# Two Helices on a Hydrolase: A Case Study in Side-Chain Replacement

The target is a HAD-IB family hydrolase from Bacillota, and the binder is a 63-residue miniprotein.

Target sequence: MKLAIYDFDGTIFEKETLPFIVKYWGANGYSKVRLVKFYALVFKLVASYKLKLDPSMDKEHFRARAAKLFMILFEGMTKKEIAQFFGDCTNEIVNHFNQDVIKSIKEKKNQGFHTVICSGANTLLLNEVGKHLAIDTIIGTELAFLDDQTYDFDAPLIIVTGTNKPKALLQTFQNIEIDWKNSYAYGDSYYDHDILNLTGNPVAVNPDEKLRKIALEKGWPIL

Starting binder sequence: MFDDEDEEEQLDRLYFMFVLFYRSFERDDEEADKELERFLRDDPDRVRSDFAKLFAILRRRRR

Predicted starting complex, target first:
């Protein structure tokens, strides 16, 4: 099986999902009380870290707490409510797709590649996006739900970023023989380096400065 | 009605600060990080006042 693997933020989607959904929340009649609480908690944590108000908080601890707080908007919402919100967001997100990347997805599917989105974005959002693009496999950050289907904010959260991307990809396909040498990977950031190096055909998409330098040095296509 | 315009301006400022933080956090955007740090350091009482005003406005509107 040959894979065509796409990052989402900055690759398929020309913007960043979390800032986009926070803006969408504020503009579309969702709870402003929860939005203000979201800002208050995030900025309390950021100020505490930046101004060194908690000397016991190192960078790793800060990053773990911040990542968890990003999901606080959804506390008390059911899986169905969150999926509906992301469905509504996706109607706007499609207006910001990188059309060169969309063309690549269609070409890779026609060539018999198995298409994959591998992203730190929430799986419920990526599932809605994947429907629009006929993506074969979605790998994203999973939220946990209680028995009553409400989001379990207190559950551990494993973000699909950095080294967690190749781990999640290899685990998802562990029972299938993958032709990595003839597979493709698409990304915009140096932080996608591990995924880009996993395949024989890395492609830089509107890359940041650091990734651009690598792509030029190694002869990787730039999209 | 007067408070509607103040609320939206305050929310826009908070959103802008959040975008700066997010880019610093996710993209190692040094310029965003410097601008965020300046925002937090130069006017901390303003940020606190903004939250107090927003919570007061939102509390009145819930009924």
């Amino acid at each position: 099986m040959k894979l065509a693997i796409y990052d989402f933020d900055g690759t398929i989607f020309e913007k960043e999902t979390l800032p986009f959904i926070v803006k969408y929340w504020g503009a579309n009649g969702y709870s402003k009380v929860r939005l203000v609480k979201f800002y208050a908690l995030v900025f309390k944590l950021v100020a505490s870290y930046k101004l060194k108000l908690d000397p016991s908080m190192d960078k790793e601890h800060f990053r773990a707490r911040a990542a968890k707080l990003f999901m606080i908007l959804f506390e008390g919402m059911t899986k169905k409510e969150i999926a509906q919100f992301f469905g509504d967001c996706t109607n706007e997100i499609v207006n910001h797709f990188n059309q060169d990347v969309i063309k690549s997805i269609k070409e890779k599917k026609n060539q018999g590649f198995h298409t994959v989105i591998c992203s730190g974005a929430n799986t419920l959002l990526l599932n809605e996006v994947g429907k629009h693009l006929a993506i074969d496999t979605i790998i994203g950050t999973e939220l946990a739900f209680l028995d009553d289907q409400t989001y379990d904010f207190d559950a551990p959260l494993i973000i699909v970023t950095g080294t967690n991307k190749p781990k999640a990809l290899l685990q998802t396909f562990q029972n299938i023989e993958i032709d990595w040498k003839n597979s493709y990977a698409y990304g915009d950031s140096y932080y996608d380096h591990d995924i880009l190096n996993l395949t024989g055909n890395p492609v830089a998409v509107n890359p940041d400065e650091k990734l651009r330098k690598i792509a030029l040095e190694k002869g990787w296509p730039i999209l | 009605m007067f408070d509607d315009e103040d609320e939206e301006e305050q929310l826009d400022r908070l959103y802008f600060m959040f975008v700066l933080f997010y880019r610093s956090f996710e993209r190692d955007d040094e310029e965003a990080d410097k601008e965020l740090e300046r925002f937090l350091r130069d006017d901390p009482d303003r940020v606190r006042s903004d939250f107090a005003k927003l919570f007061a406005i939102l509390r009145r509107r819930r009924r």

All structures and binding effects described here were computed, not measured; they are plausible, but they remain predictions.

The site is mostly helical. Target residues L18, P19, V22, V33, V36, Y39, A40, F43 and V46 offer a greasy surface, and F62, A66 and A67 extend it. Lysines K23, K32, K50 and K59 border it, while D9, E16 and D188 form an acidic patch. In the starting model, binder helix 1 laid Y15, F18, F21 and F25 along the greasy surface and reached the acids with R23 and R27. Helix 2 added F51, L54, F55 and L58. Each variant below was built on the current lead, at first this starting design.

## F to W at 25, L to V at 40, L to I at 54

This variant, with F to W at position 25 (helix 1) and L to V at 40 and L to I at 54 (both helix 2), is predicted to be harmless, with binding about unchanged. The lead stayed as it was. W25 kept F25's contacts with target F62 and R63 and added A66, V40 still met A47, and I54 still met V36. Each replacement was nonpolar for nonpolar, which probably explains the small effect.

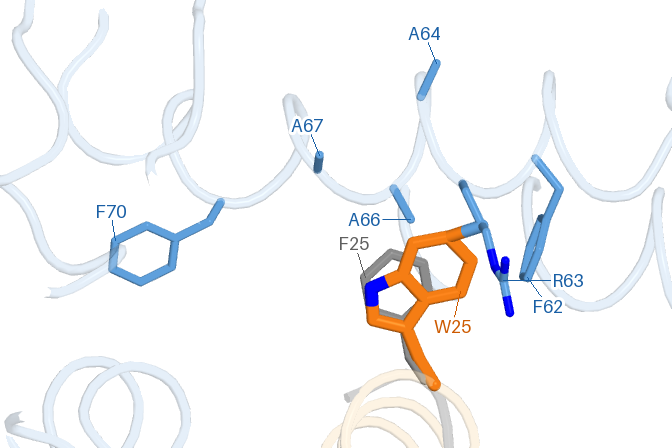
Binder F25W, with the old side chain in gray, the new one in orange and target residues including F62, R63 and A66 in blue. Here and below, any dashes link polar atoms that lie close in one sampled model; the text follows the consensus of the predictions, so the two can differ.

## Y to L at 15, F to L at 21, R to V at 41

Y to L at position 15, F to L at 21 and R to V at 41 are together predicted to diminish binding severely, and none was kept. In the lead, Y15 touched target P19, V22 and K23, and its side chain hydrogen-bonded to the backbone of P19. F21 sat among V42, V46, F62 and F70, while R41 had only marginal contact. The variant gave no dependable modelled pose, so its contacts cannot say which replacement did the damage.

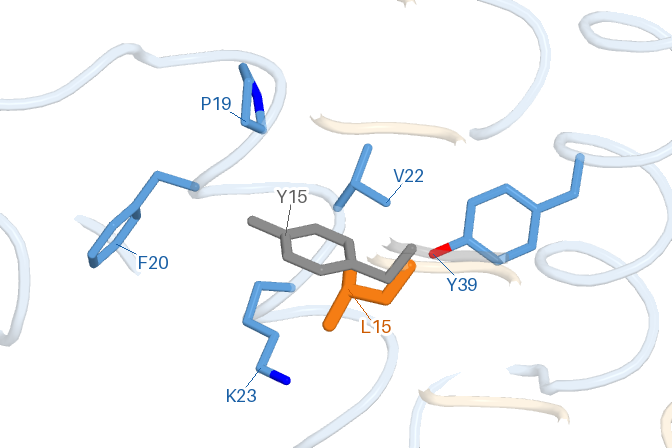
Binder Y15L, with the variant laid onto the earlier design's pose, near target P19, V22, K23 and Y39.

## D to G at 28, P to A at 44, L to Y at 58

The variant joining D to G at position 28, in the loop between the helices, with P to A at 44 and L to Y at 58, both in helix 2, is predicted to strengthen binding. All three replacements entered the current lead. G28 gave up D28's hydrogen bond with target Y191, A44 gained only a marginal contact with F43, and Y58 met the same K32, V33 and V36 as L58 had. These contacts do not explain the gain, nor show which replacement earned it.

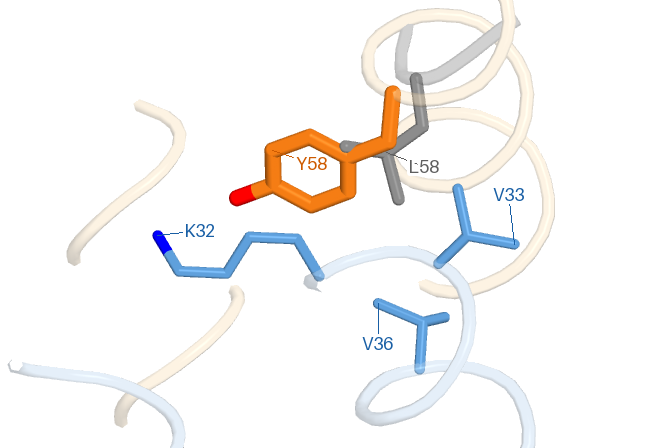
Binder L58Y beside target K32, V33 and V36.

## M to F at 17, E to F at 26, F to I at 51

M to F at position 17 and E to F at 26, both in helix 1, with F to I at 51 in helix 2, are together predicted to boost binding. All three joined the current lead. F26 exchanged E26's salt bridge with target R63 for contact with R63, A66 and A67. F17 met V42, F43 and V46, where M17 had met F43 alone, whereas I51 kept only A40 of F51's contacts. Added nonpolar contact in helix 1 is a likely reason, though the replacements were not separated.

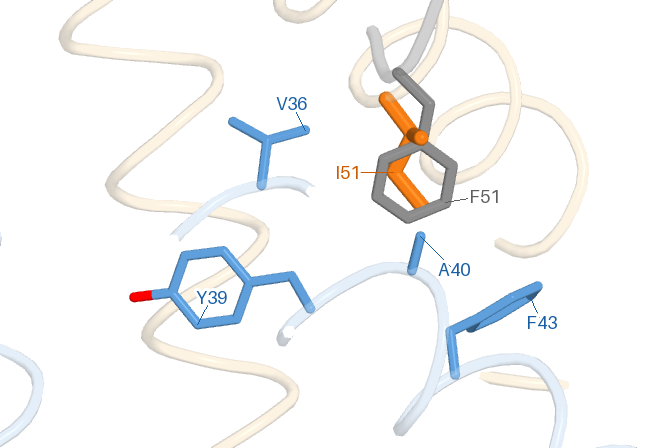
Binder F51I beside target V36, Y39, A40 and F43.

## F to H at 17, L to M at 40, F to Y at 55

F to H at position 17, L to M at 40 and F to Y at 55 are predicted to be harmless as a set, and the lead did not change. H17 touched the same V42, F43 and V46 as F17. M40 exchanged K50 for V46 while holding F43 and A47, and Y55 kept V36 but lost K37. The largely preserved contacts probably account for the result.

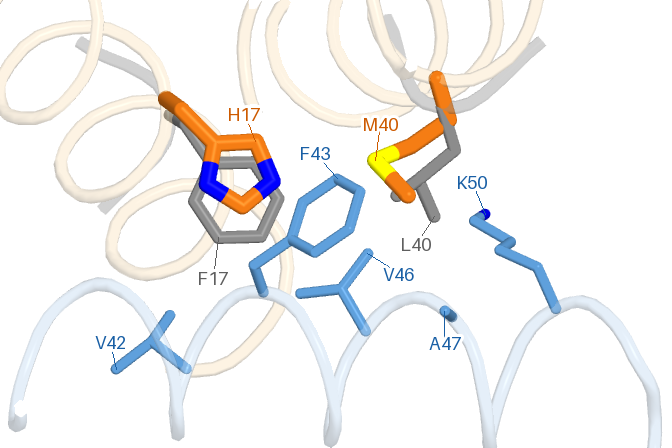
Binder L40M and F17H among target V42, F43, V46, A47 and K50.

## Y to H at 15, F to V at 18, Y to L at 58

With Y to H at position 15, F to V at 18 and Y to L at 58, binding is predicted to stay about the same. The lead was retained. H15 lost the hydrogen bond to the P19 backbone but still touched P19, V22 and K23. V18 let go of L18, P19 and V22, keeping F38 and Y39 and adding F70. L58 held K32 and V36 and regained V33. Histidine, also an aromatic ring, probably preserved much of what Y15 offered.

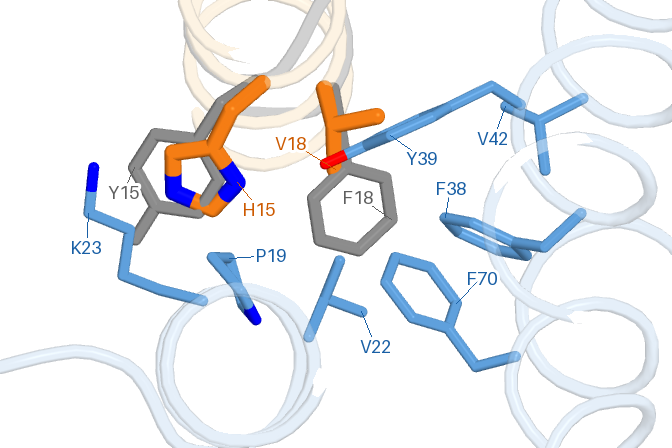
Binder F18V and Y15H near target P19, V22, K23, F38 and Y39.

## Y to A at 15, Y to E at 22, R to I at 23

Y to A at position 15, Y to E at 22 and R to I at 23, all in helix 1, are together predicted to be highly harmful, so the lead stood. A15 lost the contacts with P19, V22 and K23 and had only a marginal one with Y39. Y22 had hydrogen-bonded to target D9 and touched E16, L18 and P19; E22 instead set a negative charge near D9 and E16. Charge repulsion and the lost tyrosine contacts are both likely contributors.

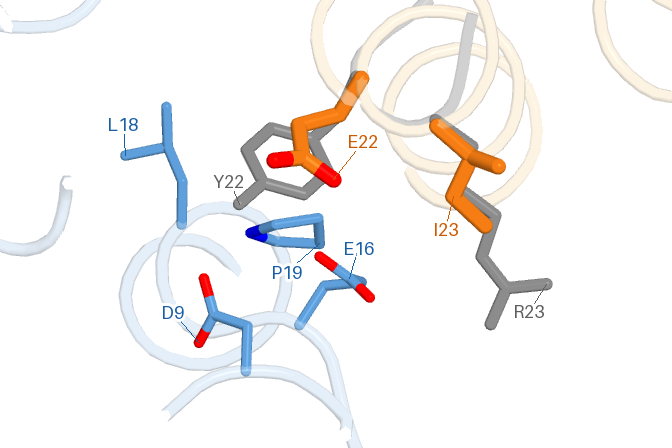
Binder Y22E and R23I near target D9, E16, L18 and P19.

## Y to A at 15, R to E at 23, R to Q at 59

The variant with Y to A at position 15, R to E at 23 and R to Q at 59 is predicted to weaken binding, and it was set aside. A15 again kept only a slight contact with Y39. E23 lost R23's marginal contact with E16, and Q59 stayed at the edge of V33, much as R59 had. The small alanine side chain probably left the P19, V22 and K23 surface poorly covered, though R23E may also have contributed.

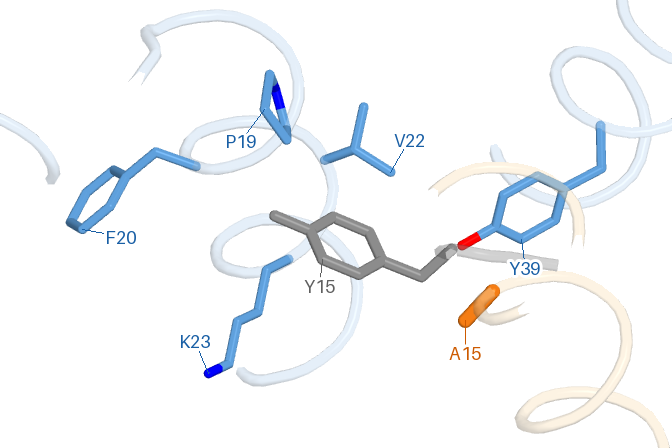
Binder Y15A near target P19, V22, K23 and Y39.

## Y to I at 15, F to H at 26, R to H at 62

Y to I at position 15, F to H at 26 and R to H at 62 are together predicted to diminish binding; the lead was unchanged. I15 still met P19 and V22 but lost K23 and the hydrogen bond to the P19 backbone. H26 left R63, A66 and A67 for F70, while H62 kept V33. The more polar histidine may suit the alanines less well than F26, but the loss cannot be assigned to one position.

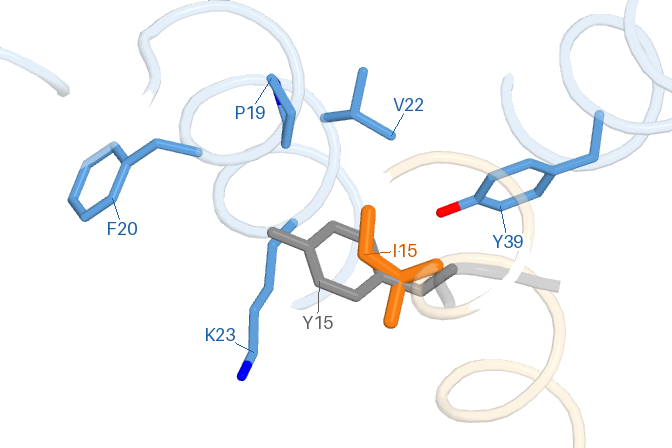
Binder Y15I near target P19, V22, K23 and Y39.

## L to F at 14, E to Y at 37, R to W at 62

L to F at position 14 in helix 1, with E to Y at 37 and R to W at 62 in helix 2, is predicted to weaken binding greatly. None was carried forward. F14 still met target Y39, as L14 had. Y37 lost E37's salt bridge with K50, and W62 lost R62's contact with V33. Losing the charge pairing with K50 is one plausible reason, but the variant does not isolate it.

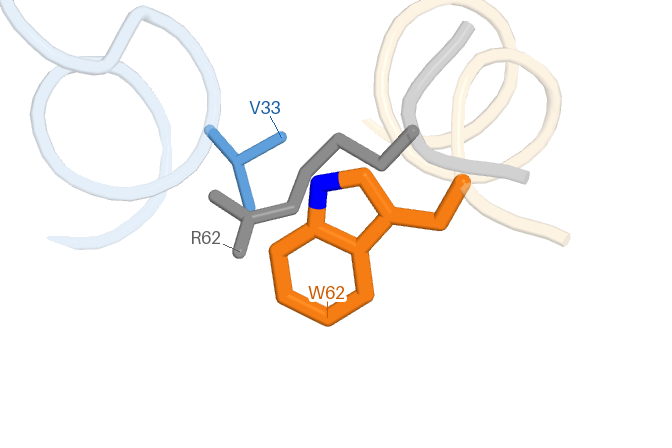
Binder R62W beside target V33, with the old binder laid onto the new pose.

## F to Y at 16, F to Y at 25, R to A at 62

Taken together, F to Y at position 16, F to Y at 25 and R to A at 62 are predicted to be harmless. The lead remained in place. Position 16 had no lasting target contact before or after. Y25 kept Y49, K50 and F62 and gained a hydrogen bond with K50, though it lost K59 and the binder-backbone hydrogen bond to R63. A62 retained only a trace of contact with V33. Keeping an aromatic ring at 25 probably limited the effect.

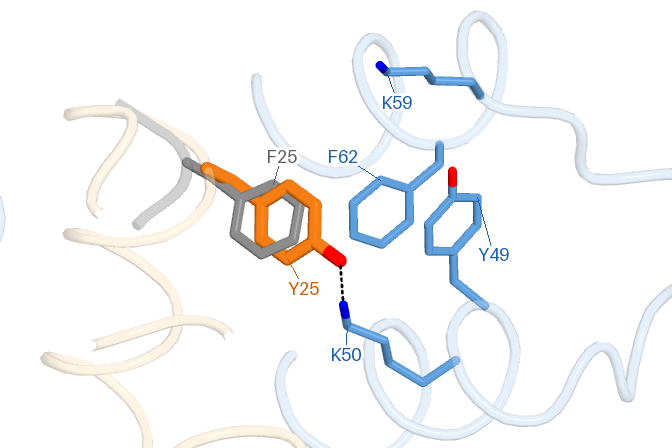
Binder F25Y near target Y49, K50, K59 and F62.

## F to Q at 25, I to V at 51, Y to W at 58

F to Q at position 25, I to V at 51 and Y to W at 58 are together predicted to be severely harmful, and the lead was kept. Q25 held only F62, losing Y49, K50, K59 and the backbone hydrogen bond to R63. V51 kept A40 and added V36; W58 kept K32 and V36 and added V33. The clearest loss is at 25, where a polar, nonaromatic side chain probably fits poorly, though the other two replacements are not cleared.

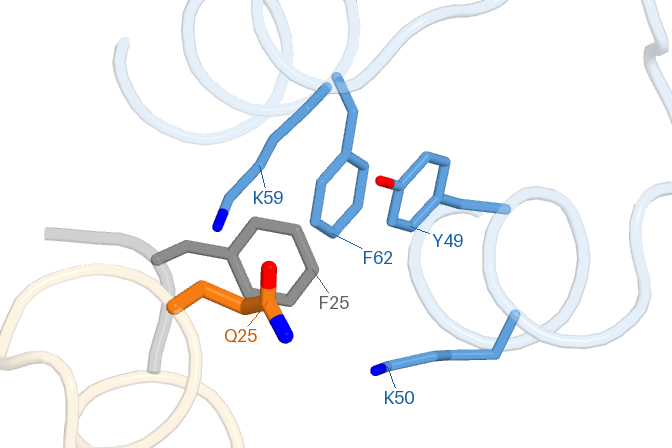
Binder F25Q near target Y49, K50, K59 and F62.

## D to E at 33, E to W at 37, Y to F at 58

For D to E at position 33, E to W at 37 and Y to F at 58, all in helix 2, binding is predicted to be about unchanged. The lead was not replaced. E33 moved D33's salt bridge from K50 to K59. W37 lost E37's salt bridge with K50 but touched V46, Y49 and K50, and F58 met K32 and V36 just as Y58 had. New nonpolar contact at 37 may have offset the lost charge pairing.

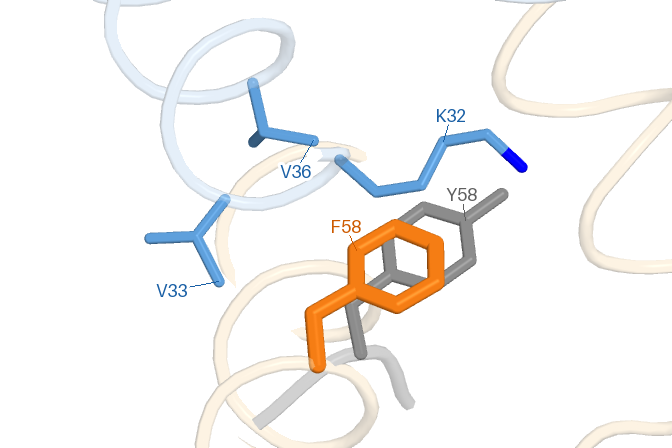
Binder Y58F beside target K32, V33 and V36.

## F to L at 18, V to F at 19, I to F at 51

F to L at position 18, V to F at 19 and I to F at 51 are predicted to be harmless in combination, leaving the lead as it was. L18 of the binder kept all of F18's contacts: target L18, P19, V22, F38 and Y39. F19 met E16 and P19, and F51 added Y39 and F43 to A40. Y15 lost its hydrogen bond to the P19 backbone. Like-for-like nonpolar replacement probably explains the steadiness.

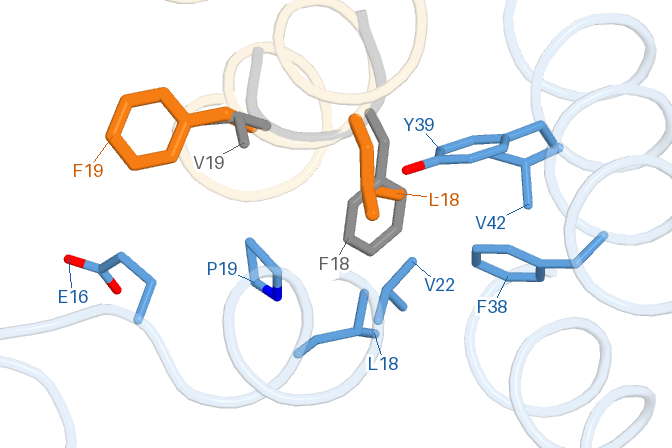
Binder F18L and V19F near target E16, L18, P19, V22, F38 and Y39.

## Y to K at 15, F to W at 55, Y to E at 58

The combination of Y to K at position 15, F to W at 55 and Y to E at 58 is predicted to diminish binding drastically, and it was not adopted. K15 lost P19, V22 and K23, keeping a faint contact with Y39. W55 held V36 and K37 and added V33, while E58 still met K32 and V33 but lost V36. A positive side chain near target K23 is a likely part of the problem, although E58 was not tested apart from it.

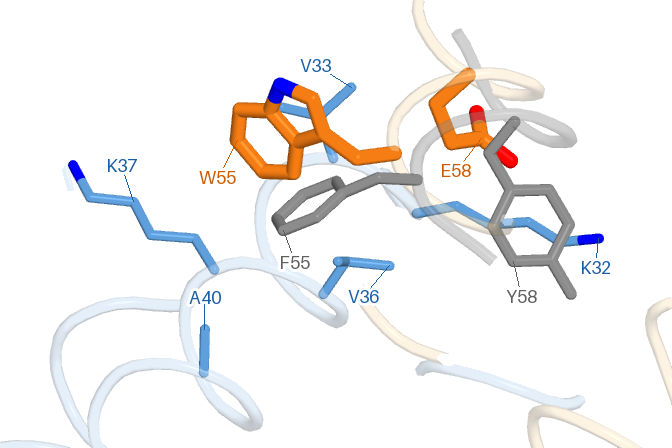
Binder F55W and Y58E near target K32, V33, V36 and K37.

## F to V at 17, F to Y at 18, D to W at 33

F to V at position 17, F to Y at 18 and D to W at 33 are predicted to have little net effect on binding. The lead held. V17 kept only F43 of F17's three contacts. Y18 held P19, V22, F38 and Y39, exchanging L18 for V42. W33 gave up D33's salt bridge with K50 and touched Y49. Continued nonpolar contact probably cushioned these changes.

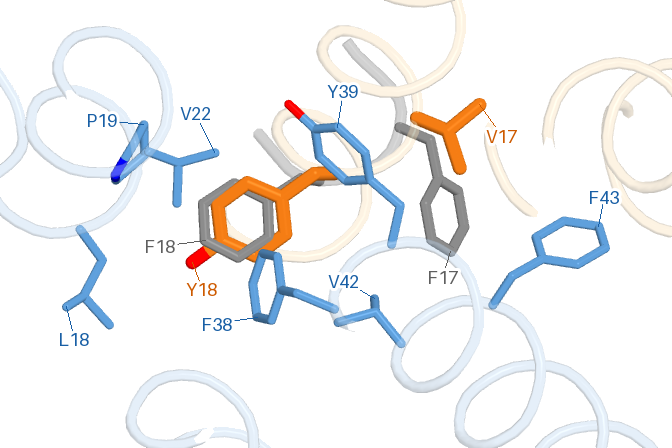
Binder F18Y and F17V near target P19, V22, F38, Y39, V42 and F43.

## L to Y at 14, F to Y at 17, F to L at 18

L to Y at position 14, F to Y at 17 and F to L at 18, all in helix 1, are together predicted to be extremely harmful, so the lead was again retained. Y14 kept Y39 and added F43, Y17 kept only F43, and L18 of the binder held P19, V22, F38 and Y39. Y15 also lost V22 and its hydrogen bond to the P19 backbone. These contact changes do not fully explain so large a loss.

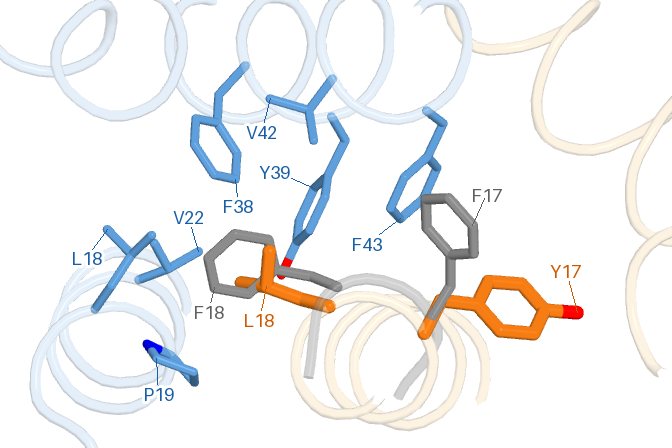
Binder F18L and F17Y near target P19, V22, F38, Y39, V42 and F43.

## The final design

The best design overall was therefore the lead carrying M17F, E26F, D28G, P44A, F51I and L58Y. It is predicted to bind far more strongly than the starting design.

Final binder sequence: MFDDEDEEEQLDRLYFFFVLFYRSFFRGDEEADKELERFLRDDADRVRSDIAKLFAIYRRRRR

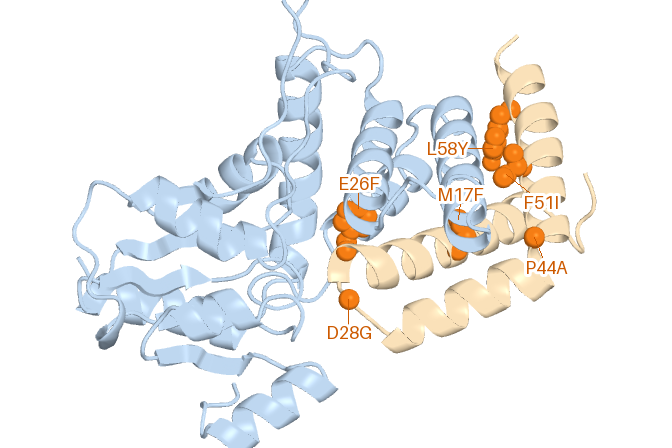
The whole final complex, with the target in pale blue, the binder in pale orange and the side chains that differ from the start as orange spheres.

## What this target wants from a binder

The predictions favor a helix 1 that is aromatic and nonpolar toward the target's greasy surface. Position 15 stands out: tyrosine served well and histidine was tolerated, while every variant with leucine, isoleucine, alanine or lysine there fared worse, always alongside other replacements. Position 25 accepted phenylalanine, tryptophan or tyrosine; glutamine appeared only in a severe loss. Phenylalanine at 26 arrived with a gain, and histidine there with a loss, neither in isolation.

Position 18 is more forgiving, with valine, leucine and tyrosine all appearing in harmless variants. Position 17 tolerated histidine and valine. Leucine is the safer choice at 14, since both aromatic replacements there came with large losses, though never alone.

On helix 2, the predictions favor nonpolar or aromatic side chains at 51, 55 and 58, facing V36 and its neighbors. Leucine, tyrosine and phenylalanine all served at 58, while glutamate there is best avoided on present evidence. Acids at 33 and 37 can pair with target lysines, yet tryptophan was tolerated at each, so those salt bridges look useful rather than essential.

Near D9 and E16, the predictions favor keeping Y22 and R27 and avoiding added negative charge, a caution that rests on a single mixed variant at position 22.